User: Which surface of the target does this binder cover? The target is archaeal ribonuclease P protein component 4, and the design is a 91-residue minibinder.

Target sequence: MPNYKKIAKRIAKSRIHYLFERATKTFPENRELANKYVDLARLYAQRVRIKIPKEWKRRICHKCKKFLYPSVNCRIRMQSRKGKGSHVSITCLDCGNVNRYYIKI

Starting binder: SRERMERFLELFHQDLKAEVAEVESQETKGKVAKLLTRRDELMKRYNAVKAAGGKGAGRRMDSLILQLLAIFAEGFPLSDKALAEQAAANQ

Predicted starting complex, target first:
């Protein structure tokens, strides 16, 4: 049996990583282009049914799907809640959504 | 299955066409046209092998799928140029 399905996933994974790296480099000069790179990465992940790695997924607003660039279009806060433990909140300044991620220590 | 991969190849083709649709450089336009023509020729071969069937058809179809995936990947630098041209034009 040929491995064309595995090869297609490998091609898509490599492209997704590249697109996120390009989005990071491009964002300071062209936010619109950076968001297009992220949209393409999400599309390819959907096409081959793979998950975007957590490190990049945290760079996408869950609501508006825009690329989150620290200190520019998002605010990051470490928070402790009584009885809940620590978490990271990433507030998208473009749409106001608070994207929460829990830290397991 | 090959049917699921045929769907992926068609969707990838449409995605790439959209990514390169507004390229302005004549050199890049030529490379895009050549790539899309090569893709169409391979798809014609694929469909002909599929229709004819027979001994060895599955292996030839699988080989053509791999070549079609390679062509799709060859389009990524052209897509990068098209997007970069859009960025420059918007400045």
């Amino acid at each position: 049996m040929p491995n064309y399905k595995k090869i297609a996933k490998r091609i898509a994974k490599s492209r997704i990583h590249y697109l996120f790296e390009r989005a990071t480099k491009t964002f300071p000069e062209n936010r619109e282009l950076a968001n297009k790179y992220v949209d393409l990465a999400r599309l390819y992940a959907q096409r081959v049914r793979i998950k975007i790695p957590k490190e990049w997924k945290r760079r996408i607003c869950h609501k508006c799907k825009k690329f989150l660039y620290p200190s520019v279009n998002c605010r990051i806060r470490m928070q402790s809640r009584k009885g809940k433990g620590s978490h990271v909140s990433i507030t998208c300044l473009d749409c106001g959504n608070v994207n929460r991620y829990y830290i397991k220590i | 299955s090959r049917e699921r991969m045929e769907r992926f190849l068609e969707l990838f083709h449409q995605d790439l066409k959209a990514e390169v649709a507004e390229v302005e450089s004549q050199e890049t336009k030529g490379k895009v046209a050549k790539l899309l023509t090569r893709r169409d020729e391979l798809m014609k071969r694929y469909n002909a092998v599929k229709a004819a069937g027979g001994k060895g058809a599955g292996r030839r179809m699988d080989s053509l799928i791999l070549q079609l995936l390679a062509i799709f990947a060859e389009g990524f630098p052209l897509s990068d140029k098209a997007l970069a041209e859009q960025a420059a034009a918007n400045q």

Advisor: Binder helices 1 and 3 cover a largely helical surface in the target's N-terminal half, where tyrosines and aliphatic side chains lie among arginines and lysines. All structures and binding outcomes here are computed, with no measurements behind them.

User: Each mutant is built on, and compared with, the best design so far, which I call the reference. At the start, binder F8 only grazes target R47. Can F8H be regarded as beneficial for engaging the target?

Advisor: No, it is predicted to be detrimental, so the starting design remains the reference. The mutant has no reliable bound arrangement. Histidine's greater polarity may matter, but such a marginal contact explains little.

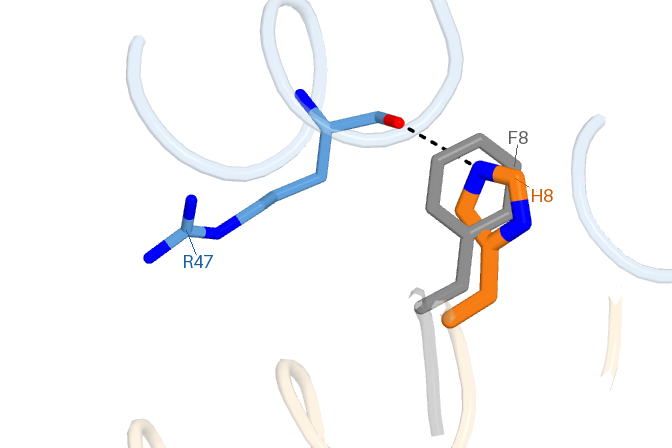
F8H beside target R47, with the old side chain in gray, the new one in orange and the target residue in blue. In every panel, a dashed line is a polar contact in that particular model; the text counts only contacts that most of the models share.

User: Binder A87, in helix 3, rests against target L33. Is A87I a gain-of-affinity substitution?

Advisor: Yes, predicted affinity improves greatly, and this mutant becomes the reference. I87 itself holds no steady contact, but the binder shifts. Binder M5 now meets target A8, binder F8 meets target V48, and binder L11 meets target L43, while binder F12 and D15 change partners. The gain may come from this reseating of helix 1, though the contacts do not show why isoleucine brings it about.

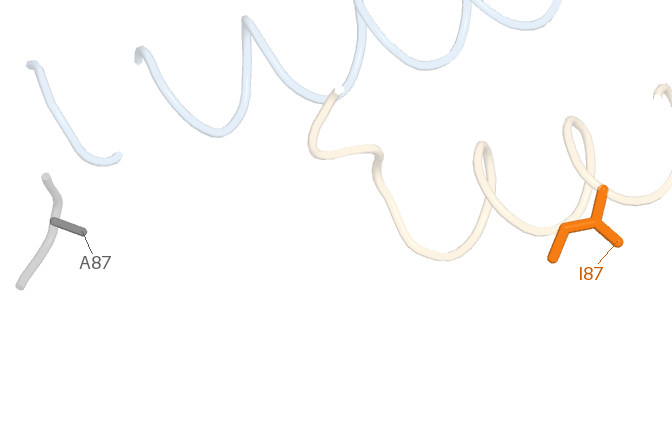
A87I, with the old binder laid onto the new pose and no target residue near enough to draw.

User: Binder D15 now forms a salt bridge with target R15, lies against target L40 and Y44, and hydrogen-bonds to that tyrosine. Does D15E make this a weaker binder?

Advisor: Yes, much weaker in the prediction, so D15 stays. Glutamate still touches target L40 and Y44 but loses both the salt bridge and the hydrogen bond. The charge is the same, so the extra methylene probably puts the carboxylate out of position.

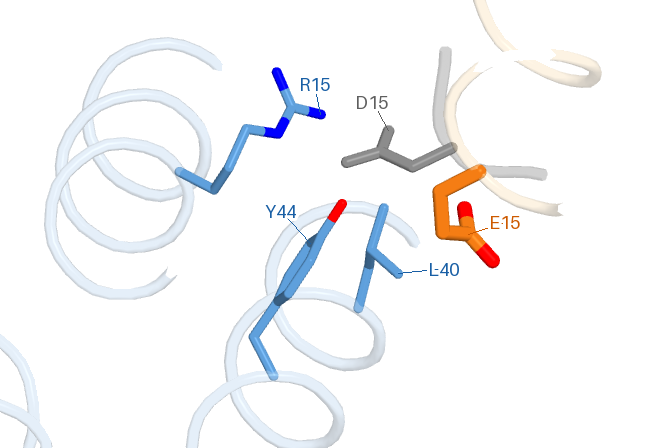
D15E with target R15, L40 and Y44.

User: Binder F12, in helix 1, sits against target I11 and Y44. Is F12D beneficial for engagement?

Advisor: No, it is predicted to be highly detrimental and is not kept. No dependable binding mode emerges. A short, charged side chain would likely give up the ring's nonpolar packing and be costly to bury.

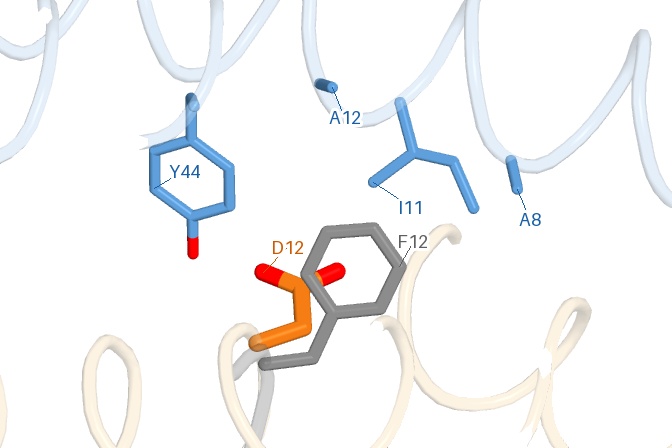
F12D laid onto the earlier design's pose, with target A8, I11, A12 and Y44.

User: Its neighbor, binder L11, contacts target L43 and Y44. Does L11Y bring a gain in affinity?

Advisor: No, it reduces predicted affinity, and the reference stands. The tyrosine leans on target R47 instead, and a backbone hydrogen bond appears between binder S79 and target S14. The larger ring seems to fit less well where leucine sits.

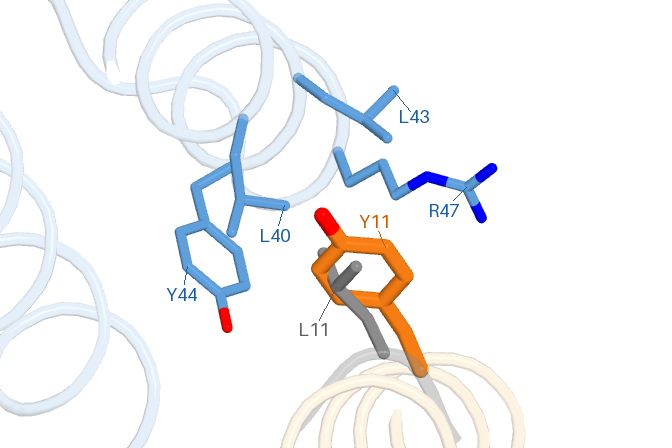
L11Y with target L40, L43, Y44 and R47.

User: Binder L11 and F12 share target Y44, and also touch target L43 and I11, respectively. Do L11A and F12Y together weaken binding?

Advisor: Yes, modelled binding is far weaker, and neither is kept. The mutant cannot be placed reliably on the target. Alanine removes nonpolar bulk and tyrosine adds a hydroxyl that may be hard to accommodate, but either or both could be responsible.

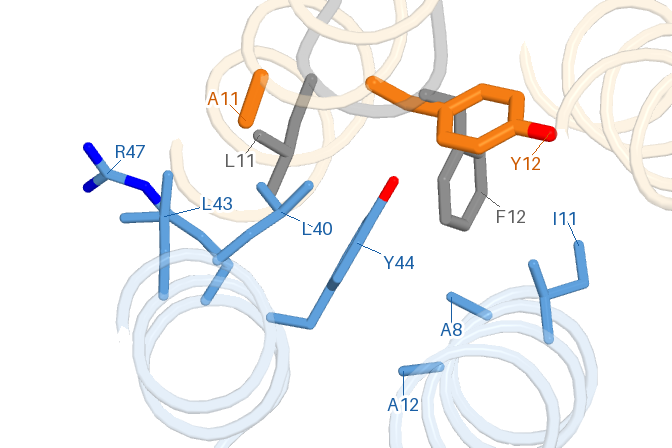
L11A and F12Y among target A8, I11, A12, L40, L43, Y44 and R47.

User: Can L11R, replacing the binder leucine against target L43 and Y44, be regarded as beneficial?

Advisor: No, the computed effect is strongly detrimental, so leucine stays. There is no trustworthy complex to inspect. Plausibly, arginine suits the nonpolar contact poorly and is repelled by nearby target R47.

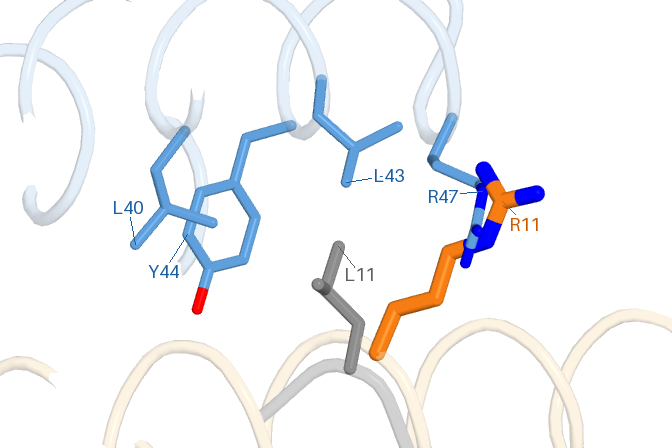
L11R laid onto the earlier design's pose, with target L40, L43, Y44 and R47.

User: In helix 3, binder L69 nestles among target Y4, I7, A8 and I11. Is L69W a gain-of-affinity substitution?

Advisor: No, expected affinity falls sharply, and the reference is unchanged. The mutant finds no convincing placement. Tryptophan is hydrophobic too, so its broad, rigid ring is probably the wrong size or shape for this patch.

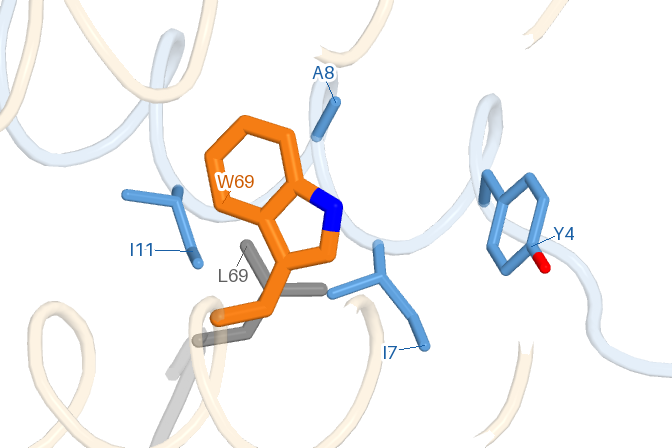
L69W with target Y4, I7, A8 and I11.

User: Does F12R, which replaces the binder ring against target I11 and Y44, give a weaker binder?

Advisor: Yes, a far weaker one by prediction, and it is dropped. The arginine only brushes target R47 and V48, and the binder shifts. Some contacts appear, including binder A84 with target R22, but binder L11 leaves target L43. Together with F12D, this suggests that position 12 tolerates neither charge well.

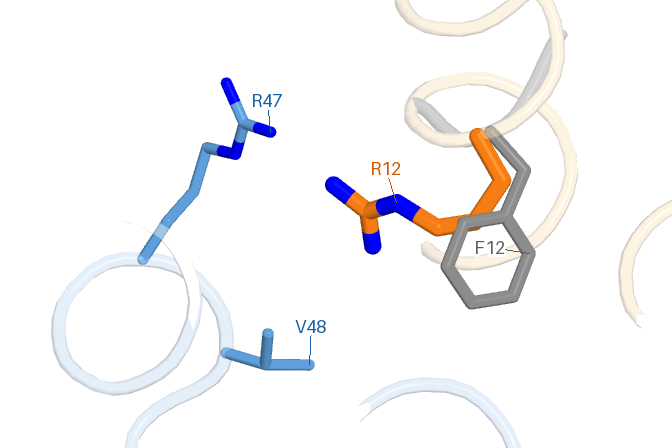
F12R near target R47 and V48, with the old binder laid onto the new pose.

User: Binder I71 and D80, both in helix 3, have no lasting target contact in the reference. Are I71V and D80E together beneficial for engagement?

Advisor: Yes, the pair is predicted to be beneficial, and both enter the reference. V71 still has no steady partner, whereas E80 forms a salt bridge with target R15 and lies against target Y18. Glutamate's longer reach is a plausible explanation, although no mutant separates the two substitutions.

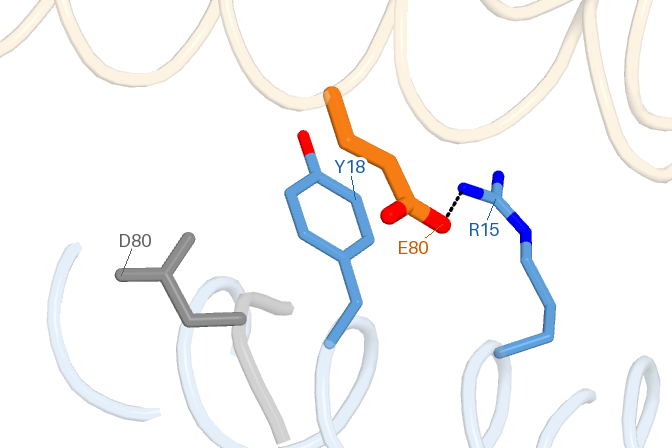
D80E with target R15 and Y18, the old binder laid onto the new pose.

User: Binder D62, earlier in that helix, rests on target Y4. Does D62E raise affinity?

Advisor: No, predicted affinity is essentially unchanged, so D62 is retained. Glutamate rests on the same tyrosine, which suggests that this contact accepts either length of acid.

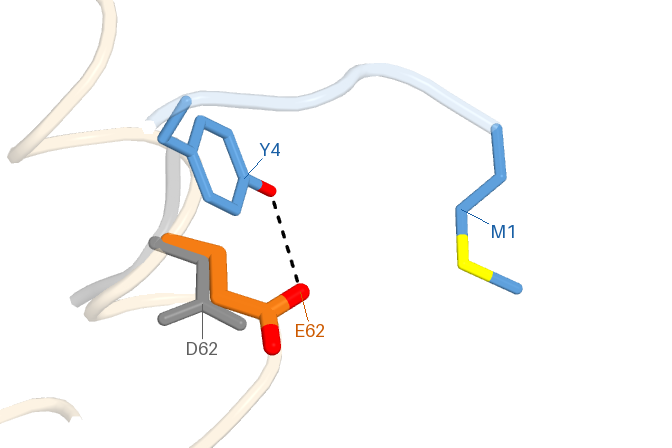
D62E with target M1 and Y4.

User: Binder D15 still bonds to target R15 and Y44, while binder I87 has no steady partner. Does combining D15G with I87L weaken binding?

Advisor: Yes, computed binding is much weaker, and neither is carried forward. L87 reaches target K25, but G15 holds no contact, and binder E19 loses its salt bridge to target R22. Losing the aspartate's bonds is a likely cause, and glycine can also destabilize a helix, but I87L may contribute.

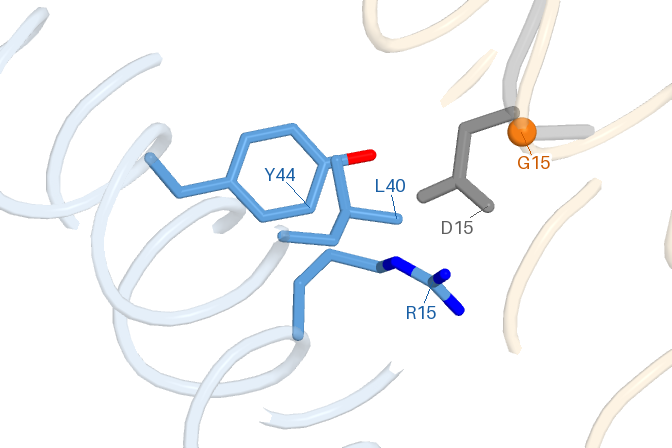
D15G with target R15, L40 and Y44.

User: Binder F8 now contacts target R47 and V48, and binder L11 contacts target L43, Y44 and R47. Can F8W with L11D be considered beneficial?

Advisor: No, the pair is predicted to be very detrimental, and the reference holds. W8 touches target K5, A8 and V48 and hydrogen-bonds to the backbone of target R47, which D11 scarcely reaches. Binder D15 and E19 lose their salt bridges to target R15 and R22. Lost leucine packing would fit the other position 11 mutants, but tryptophan's own effect is unresolved.

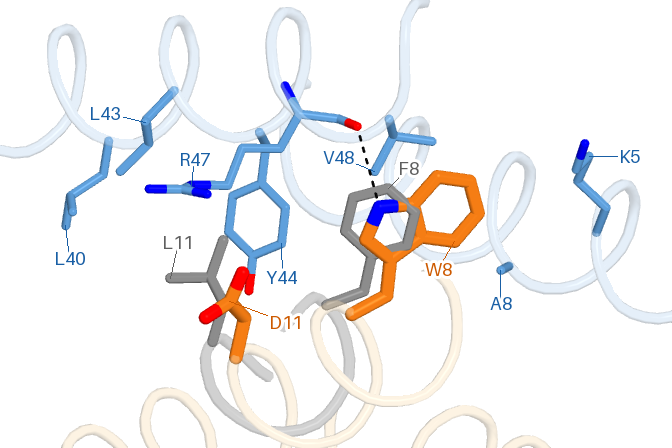
F8W and L11D among target K5, A8, L40, L43, Y44, R47 and V48.

User: Binder L69 lies against target Y4, I7, A8 and I11, and binder F76 against target I11 and R15. Do L69F and F76M together give a gain in affinity?

Advisor: No, they greatly reduce modelled affinity and are not kept. F69 has the same partners as leucine, while M76 retains only target I11. Binder S79 and L83 gain contacts with target R15 and Y18, but binder E19 loses its bridge to target R22. Crowding at 69 or poorer packing at 76 could each be at fault.

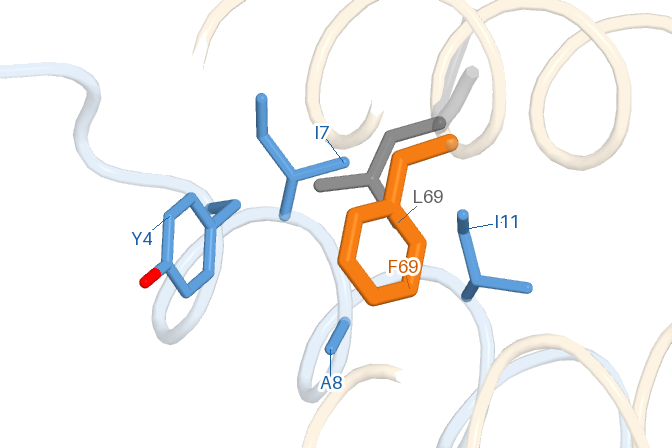
L69F with target Y4, I7, A8 and I11.

User: Binder F12 still touches target I11 and Y44. Does F12L make this a weaker binder?

Advisor: No, it is predicted to make a stronger one, which becomes the reference. L12 keeps only target Y44. Binder E19 loses its bonds to target Y18 and R22, binder F76 leaves target I11, and binder R7 approaches the like-charged target R47. These changes do not explain the gain. Perhaps a smaller side chain that is still nonpolar lets the helices settle more comfortably.

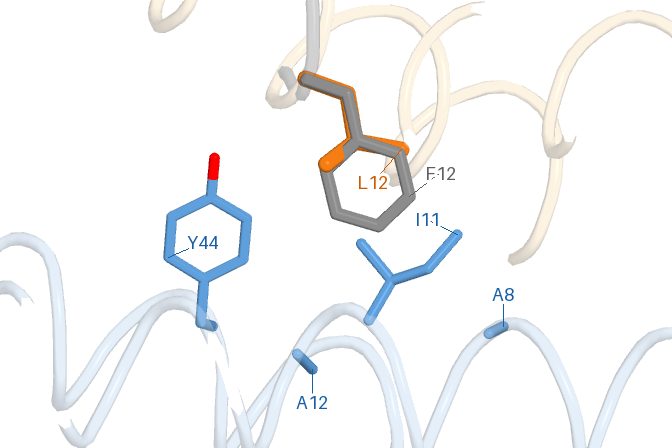
F12L with target A8, I11, A12 and Y44.

User: In this reference, binder I87 leans on target R22. Is I87A beneficial for engagement?

Advisor: No, it is predicted to be about inconsequential, so I87 stays. Alanine has no steady contact, but binder E19 and E22 both gain salt bridges to target R22, which may compensate. The large effect of A87I in the starting design thus appears to depend on the surrounding sequence.

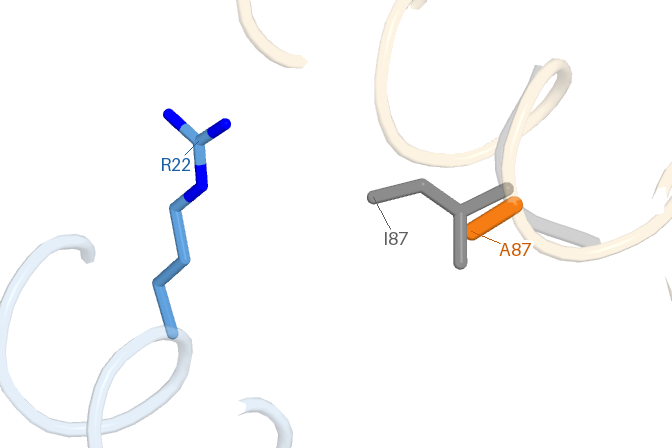
I87A beside target R22.

User: Which design ranks highest overall?

Advisor: The one carrying F12L, I71V, D80E and A87I. Its predicted binding is far better than that of the start, and its interface is modelled with confidence.

Final binder: SRERMERFLELLHQDLKAEVAEVESQETKGKVAKLLTRRDELMKRYNAVKAAGGKGAGRRMDSLILQLLAVFAEGFPLSEKALAEQIAANQ

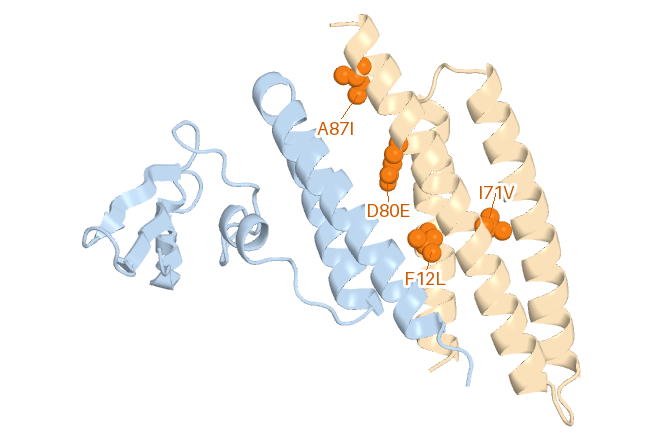
The whole final complex, with the target in pale blue, the binder in pale orange and the side chains that differ from the start as orange spheres.

User: What does this target want from a binder?

Advisor: The predictions favor a nonpolar core of moderately sized side chains. Leucine is preferred at binder position 11, against target L43 and Y44, at 12, against target Y44, and at 69, among target Y4, I7, A8 and I11. Binder F8 adds an aromatic ring against target A8, A12, Y44 and V48. Binder M5, I65 and L66 gather around target Y4, though no mutant probes them.

Beside that core, the predictions favor acids of suitable length around target R15, which also contacts binder F76. The short binder D15 links target R15 and Y44, while the longer binder E19 and E80 reach target R15 and Y18. Binder position 62 accepts either acid, and 87 accepts isoleucine or alanine in the final setting.

They argue against charge at binder positions 11 and 12, histidine at 8, tyrosine at 11, tryptophan at 69, and lengthening or probably removing the side chain at 15.